# Side-chain replacements in a minibinder against ADP-ribosyl-[dinitrogen reductase] glycohydrolase

The starting design was a 63-residue minibinder that laid two helices against its target, ADP-ribosyl-[dinitrogen reductase] glycohydrolase.

Target sequence: MWGAIAGDVIGSYFEQVPTKSTQFYLFREESTFTDDTVLTVAVADWLLHDTDLVSTLQRYVRRYPDAGYGHTFLTWAQFRQRMPYQSWGNGSAMRVSPVAYAAETLADCLYLAKKSAEVTHNHQQGIYGAQATAACVFLARTGKSKSEMRDYVENKFQYDLQRTLEEIRPHYVFDVSCQGSVPESIIAFLESTDFESAIRNAISLGGDADTMACIAGAIAEPFYGGVPEEMMNQVLPLLDDRIRETVNEFHNRFIG

Starting design: MPPSDMSIREIFRELKKLLFLLDQVPDDSEESRRIRARAIELLIVLHQKELANFRTGGRRADR

The binder's first helix gathered L15, L18, L19 and L22 around target F79. Its second helix ran from that same ring past target Y85 and W88 to F174, and ended in an arginine-rich tail. All structures and binding effects described here were inferred by computation, and none was measured.

## I40L + L43V

In the second helix, I40 touched target Q81, M83 and Y85, while L43 rested on target T72, T75 and W76. With both replaced, computed binding went down sharply.

L40 lost target Y85, and V43 reached only target T75 and Y85. The new shapes probably fitted less snugly, though neither replacement could be blamed individually.

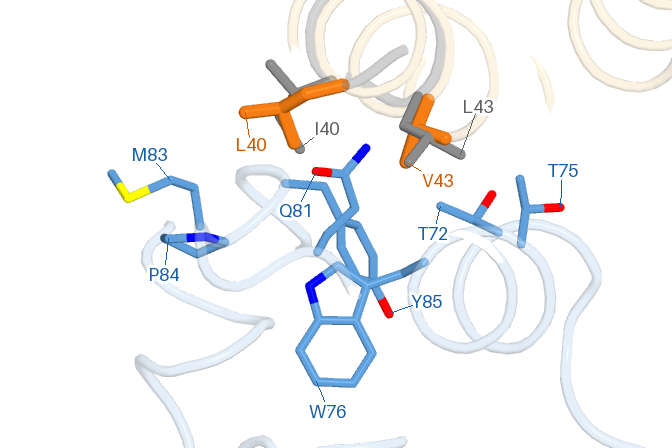
I40L + L43V beside target T72, T75, W76, Q81, M83 and Y85, with old side chains gray, new ones orange and target residues blue. Here and below, any dashes link polar atoms that lie close in one sampled model; the description keeps to bonds found in a majority of the models.

## A39V + Q48F

Binder A39 sat against target F79, and Q48 against target W88. This variant was a poorer predicted binder than the starting design.

F48 kept its partner and V39 added target Q81, but binder L18, L19 and L22 lost contacts with target Q78 or F79. Crowding may have disturbed the first helix.

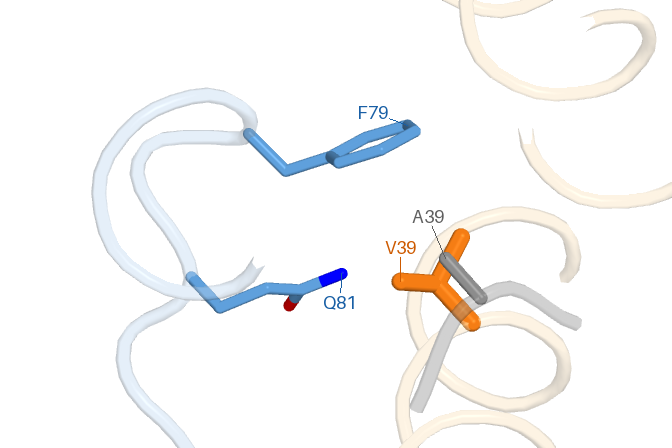
A39V beside target F79 and Q81.

## R63K

The binder's last residue, R63, had no settled partner on the target. Lysine there left computed binding essentially unchanged, and the starting design remained the incumbent.

K63 was modelled in an acidic pocket, forming salt bridges with target D36, D208 and D210. These attractive contacts did not explain the flat result.

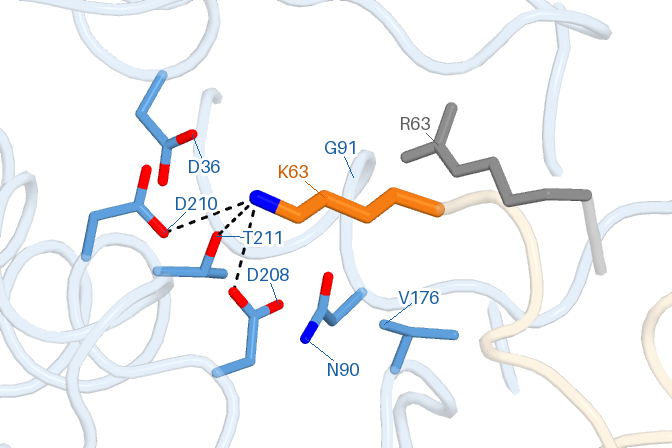
R63K near target D36, D208 and D210, with the old binder laid onto the new pose.

## H47T

Binder H47, in the second helix, hydrogen-bonded to target T72 and S87 and leaned on target Y85. The threonine variant was a far better predicted binder and became the incumbent, so later variants carried T47.

T47 hydrogen-bonded to the backbone of target Y85, and its own backbone bonded to target W88. Binder F54 also gained that tryptophan, while D62 and R63 added bonds to the target backbone at F73 and N90. A smaller polar residue plausibly let the helix and tail settle more favorably.

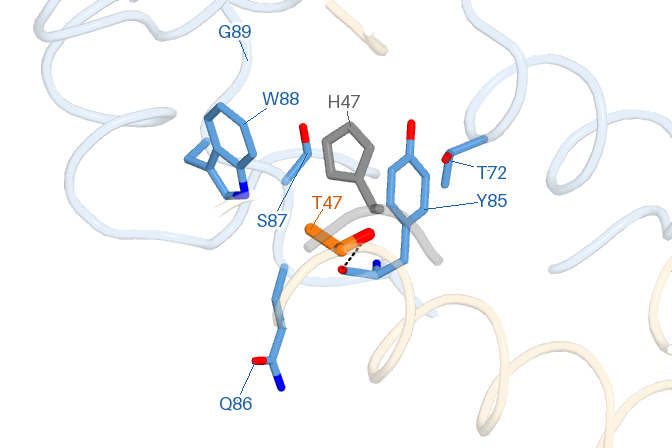
H47T among target T72, Y85, S87 and W88.

## R36D + A61V

Binder R36, in the second helix, bonded to the backbone of target F79, despite lying near the positive target R80. In the tail, A61 only grazed target H71 and V176. The double replacement was expected to be a much weaker binder than the incumbent.

The aspartate kept a backbone bond to target Q81 but lost the bond to F79, and V61 met target V176. Aspartate cannot replace arginine as a long hydrogen-bond donor, which may have mattered, although the valine could also have contributed.

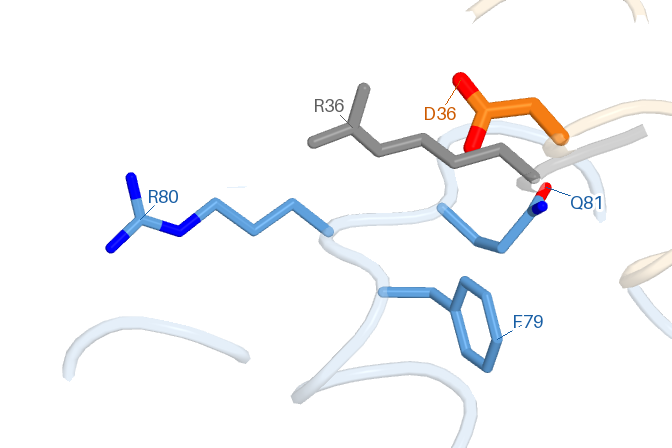
R36D beside target F79, R80 and Q81.

## R63K alongside T47

In the incumbent, R63 occupied the acidic pocket, pairing with target E15, D35, D36, D208 and D210. Computed binding held steady with lysine, and the incumbent stayed.

K63 kept the bridges to target D35, D36 and D210, suggesting that either positive side chain could serve.

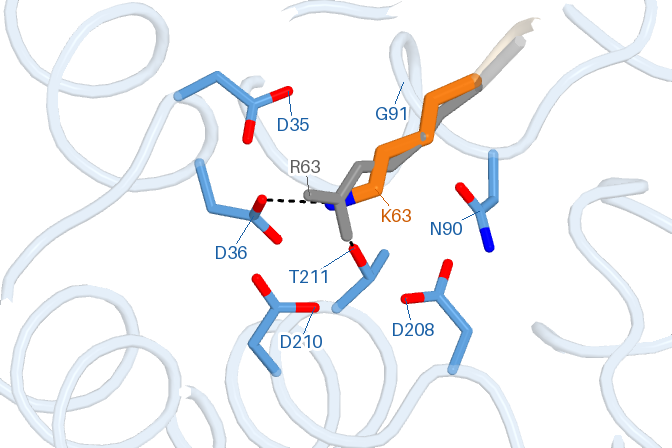
R63K among target D35, D36, D208 and D210.

## I40M

Binder I40 now lay against target Q81 and M83. Methionine made neither a better nor a poorer predicted binder, and was not kept.

M40 retained both partners and added target Y85, while binder I44 lost target Q86. The flexible chain apparently traded one contact for another.

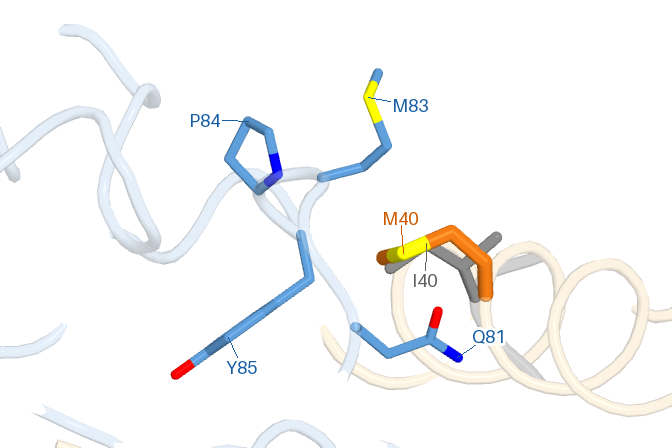
I40M beside target Q81, M83, P84 and Y85.

## A39V

This variant changed only A39, whose methyl group met target F79. Computed binding went down steeply.

V39 again reached target Q81, but distant hydrogen bonds disappeared, from binder E50 to target H71 and from R63 to target N90. Valine branches next to the backbone and may have levered the helix out of position. That would also fit the earlier A39V + Q48F result.

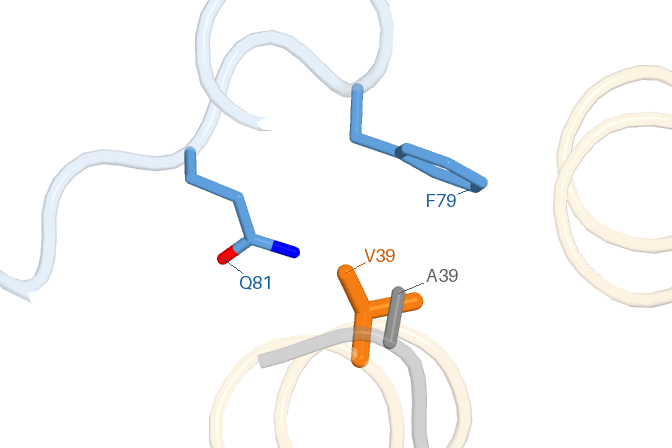
A39V with target F79 and Q81.

## A39N + E50N

Here A39, on target F79, was replaced together with E50, which bonded to target H71 from farther along the helix. The variant was expected to bind about as well as the incumbent, which stayed.

N39 kept target F79 and hydrogen-bonded to target Q81, whereas N50 scarcely reached the target. Size alone therefore seemed an incomplete explanation at position 39, where a polar bond may have offset the extra bulk.

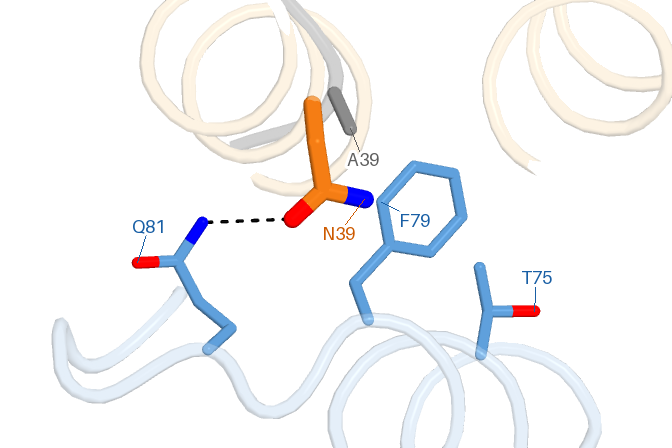
A39N near target T75, F79 and Q81.

## I44V

Binder I44, in the second helix, covered target Y85 and Q86. Shortening it made little difference to computed binding, and isoleucine was retained.

V44 touched only target Y85, so the other contact probably contributed little.

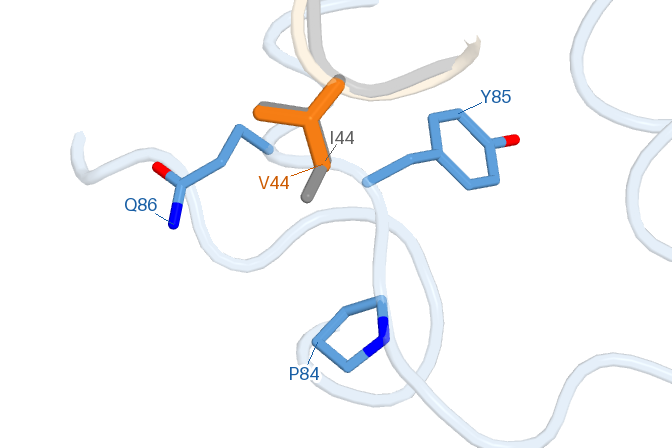
I44V beside target P84, Y85 and Q86.

## A39W + I40M

These binder neighbors faced target F79, in the case of A39, and target Q81 and M83, in the case of I40. Replacing both gave a far poorer predicted binder.

The variant could not be placed reliably on the target, leaving no contacts to interpret. Because I40M alone had been tolerated, the likely cause was a tryptophan too bulky for alanine's space.

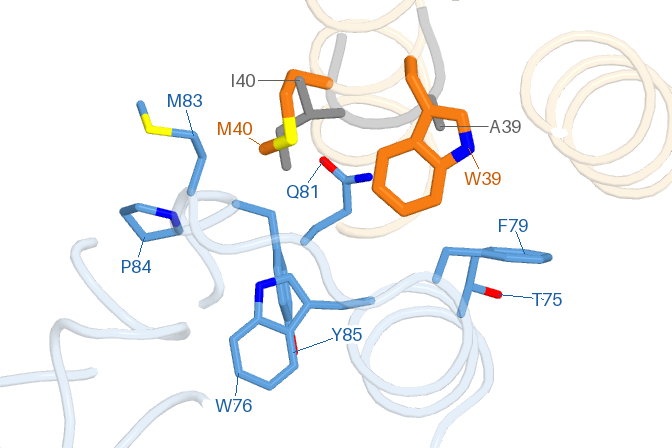
A39W + I40M with target W76, F79, Q81, M83 and Y85.

## A61H

Tail residue A61 made only glancing contact with target H71 and V176. With histidine, computed binding stayed about level, and the incumbent stood.

H61 lay against target H71 and formed a backbone bond with it, but binder E50 and D62 lost bonds to target H71, T72 and F73. The gains and losses may have cancelled.

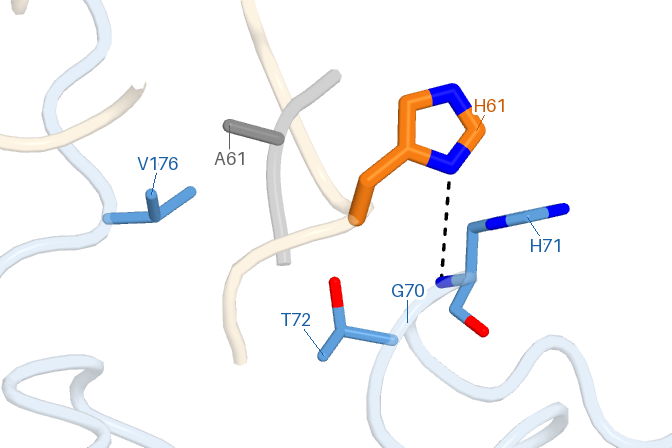
A61H near target G70, H71, T72 and V176.

## R55A + R59V

Binder R55, late in the second helix, had no lasting target contact, and R59 in the tail just brushed target F174. The variant was a comparable predicted binder and was not carried forward.

Neither new residue engaged the target, suggesting that these two charges added little to the interface.

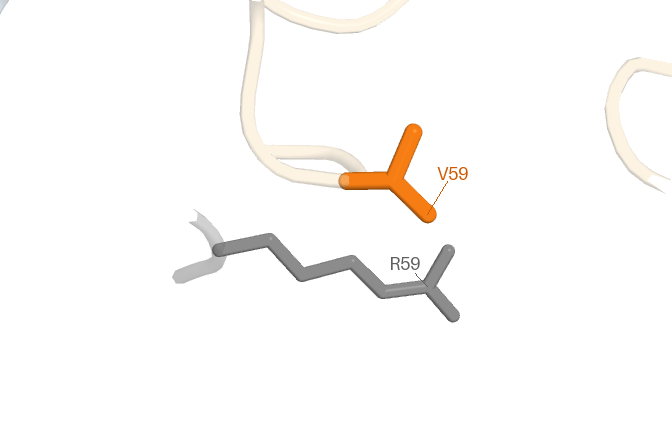
R59V with the old binder laid onto the new pose and no target residue close enough to draw.

## F54Y + R63K

Binder F54, in the second helix, rested on target W88 and D175, while R63 filled the acidic pocket. Computed binding went up, and this variant became the incumbent with both replacements.

Y54 preserved the ring contacts and added hydrogen bonds to target D175 and S177. K63 paired with target D35 and D36. Since R63K alone had been neutral, the tyrosine hydroxyl was the likely source of the gain, although F54Y was never tried separately.

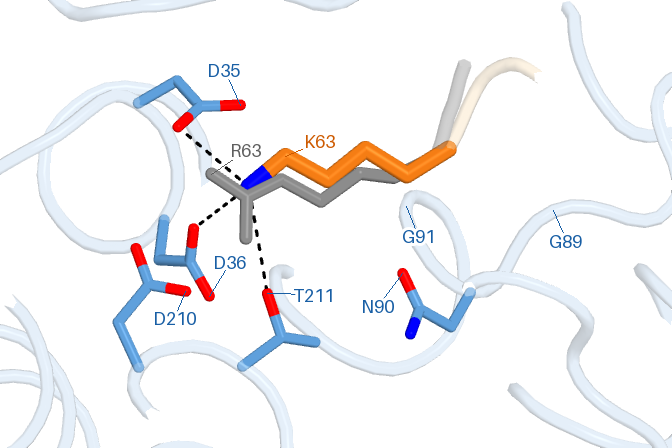
R63K among target D35, D36, G91, D210 and T211.

## F12R + R55K

In the first helix, F12 touched target H71, while binder R55 still lacked a steady partner. Against the new incumbent, the pair left computed binding much the same and was not adopted.

Neither R12 nor K55 held on to the target, so the phenylalanine contact appeared dispensable.

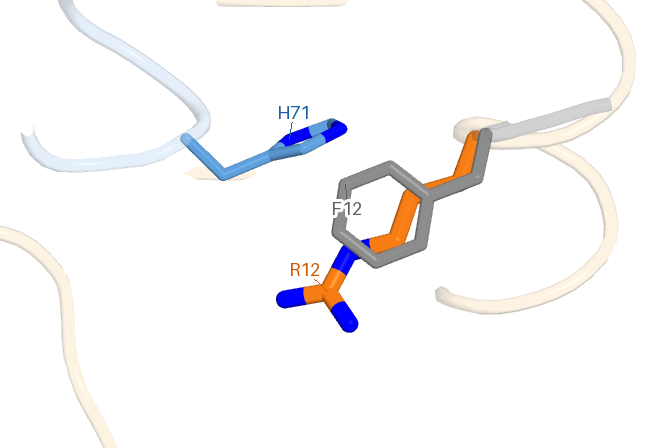
F12R near target H71.

## L51E

Binder L51, in the second helix, lay against target W88 and H123. The glutamate variant was expected to be neither a stronger nor a weaker binder, and leucine stayed.

E51 kept both contacts and hydrogen-bonded to target H123. That bond perhaps only repaid the cost of partly burying a charge.

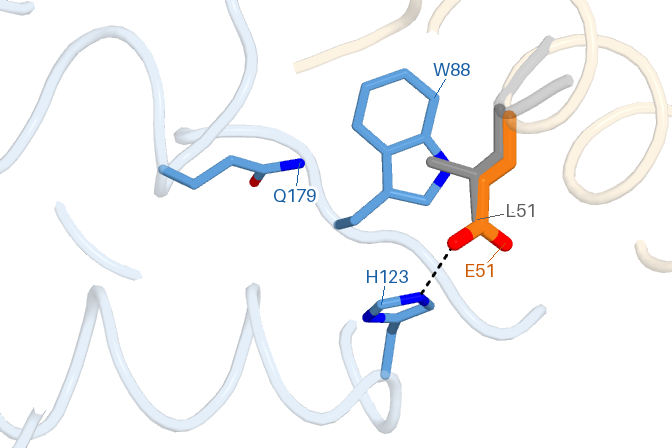
L51E beside target W88, H123 and Q179.

## H47T + F54Y + R63K

The best design overall carried these three replacements. It was a far better predicted binder than the starting design, with a confidently modelled interface.

Final design: MPPSDMSIREIFRELKKLLFLLDQVPDDSEESRRIRARAIELLIVLTQKELANYRTGGRRADK

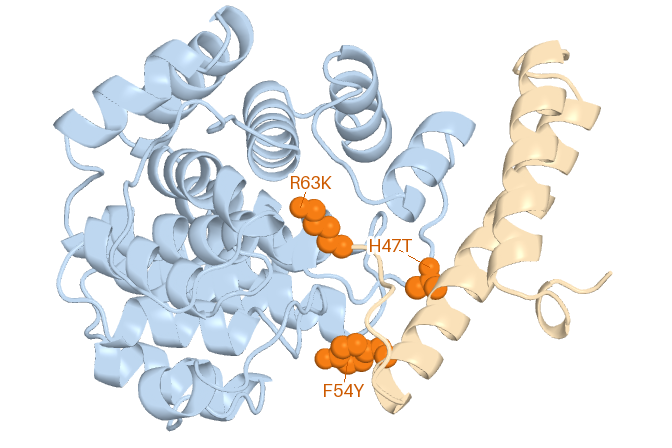
The whole final complex, with the target pale blue, the binder pale orange and the side chains of H47T + F54Y + R63K as orange spheres.

The predictions favored a binder that surrounded target F79 with L15, L18, L19, L22 and a compact A39, with R36 bonding to the target backbone. Hydrophobic residues at binder positions 40, 43 and 44 covered the adjoining surface, where M40 or V44 was tolerated. Farther along, the preferences were a small, polar threonine at 47, a tyrosine at 54 to bond with target D175 and S177, and either lysine or arginine at 63 for the acidic pocket. Binder positions 12, 51, 55 and 59 accepted the replacements tried.

The predictions argued most clearly against valine at binder position 39, and probably against tryptophan there too. They also disfavored I40L + L43V and R36D + A61V as pairs. Extra contacts alone were an unreliable guide, and the largest predicted gain came from a smaller side chain that bonded to the target's backbone.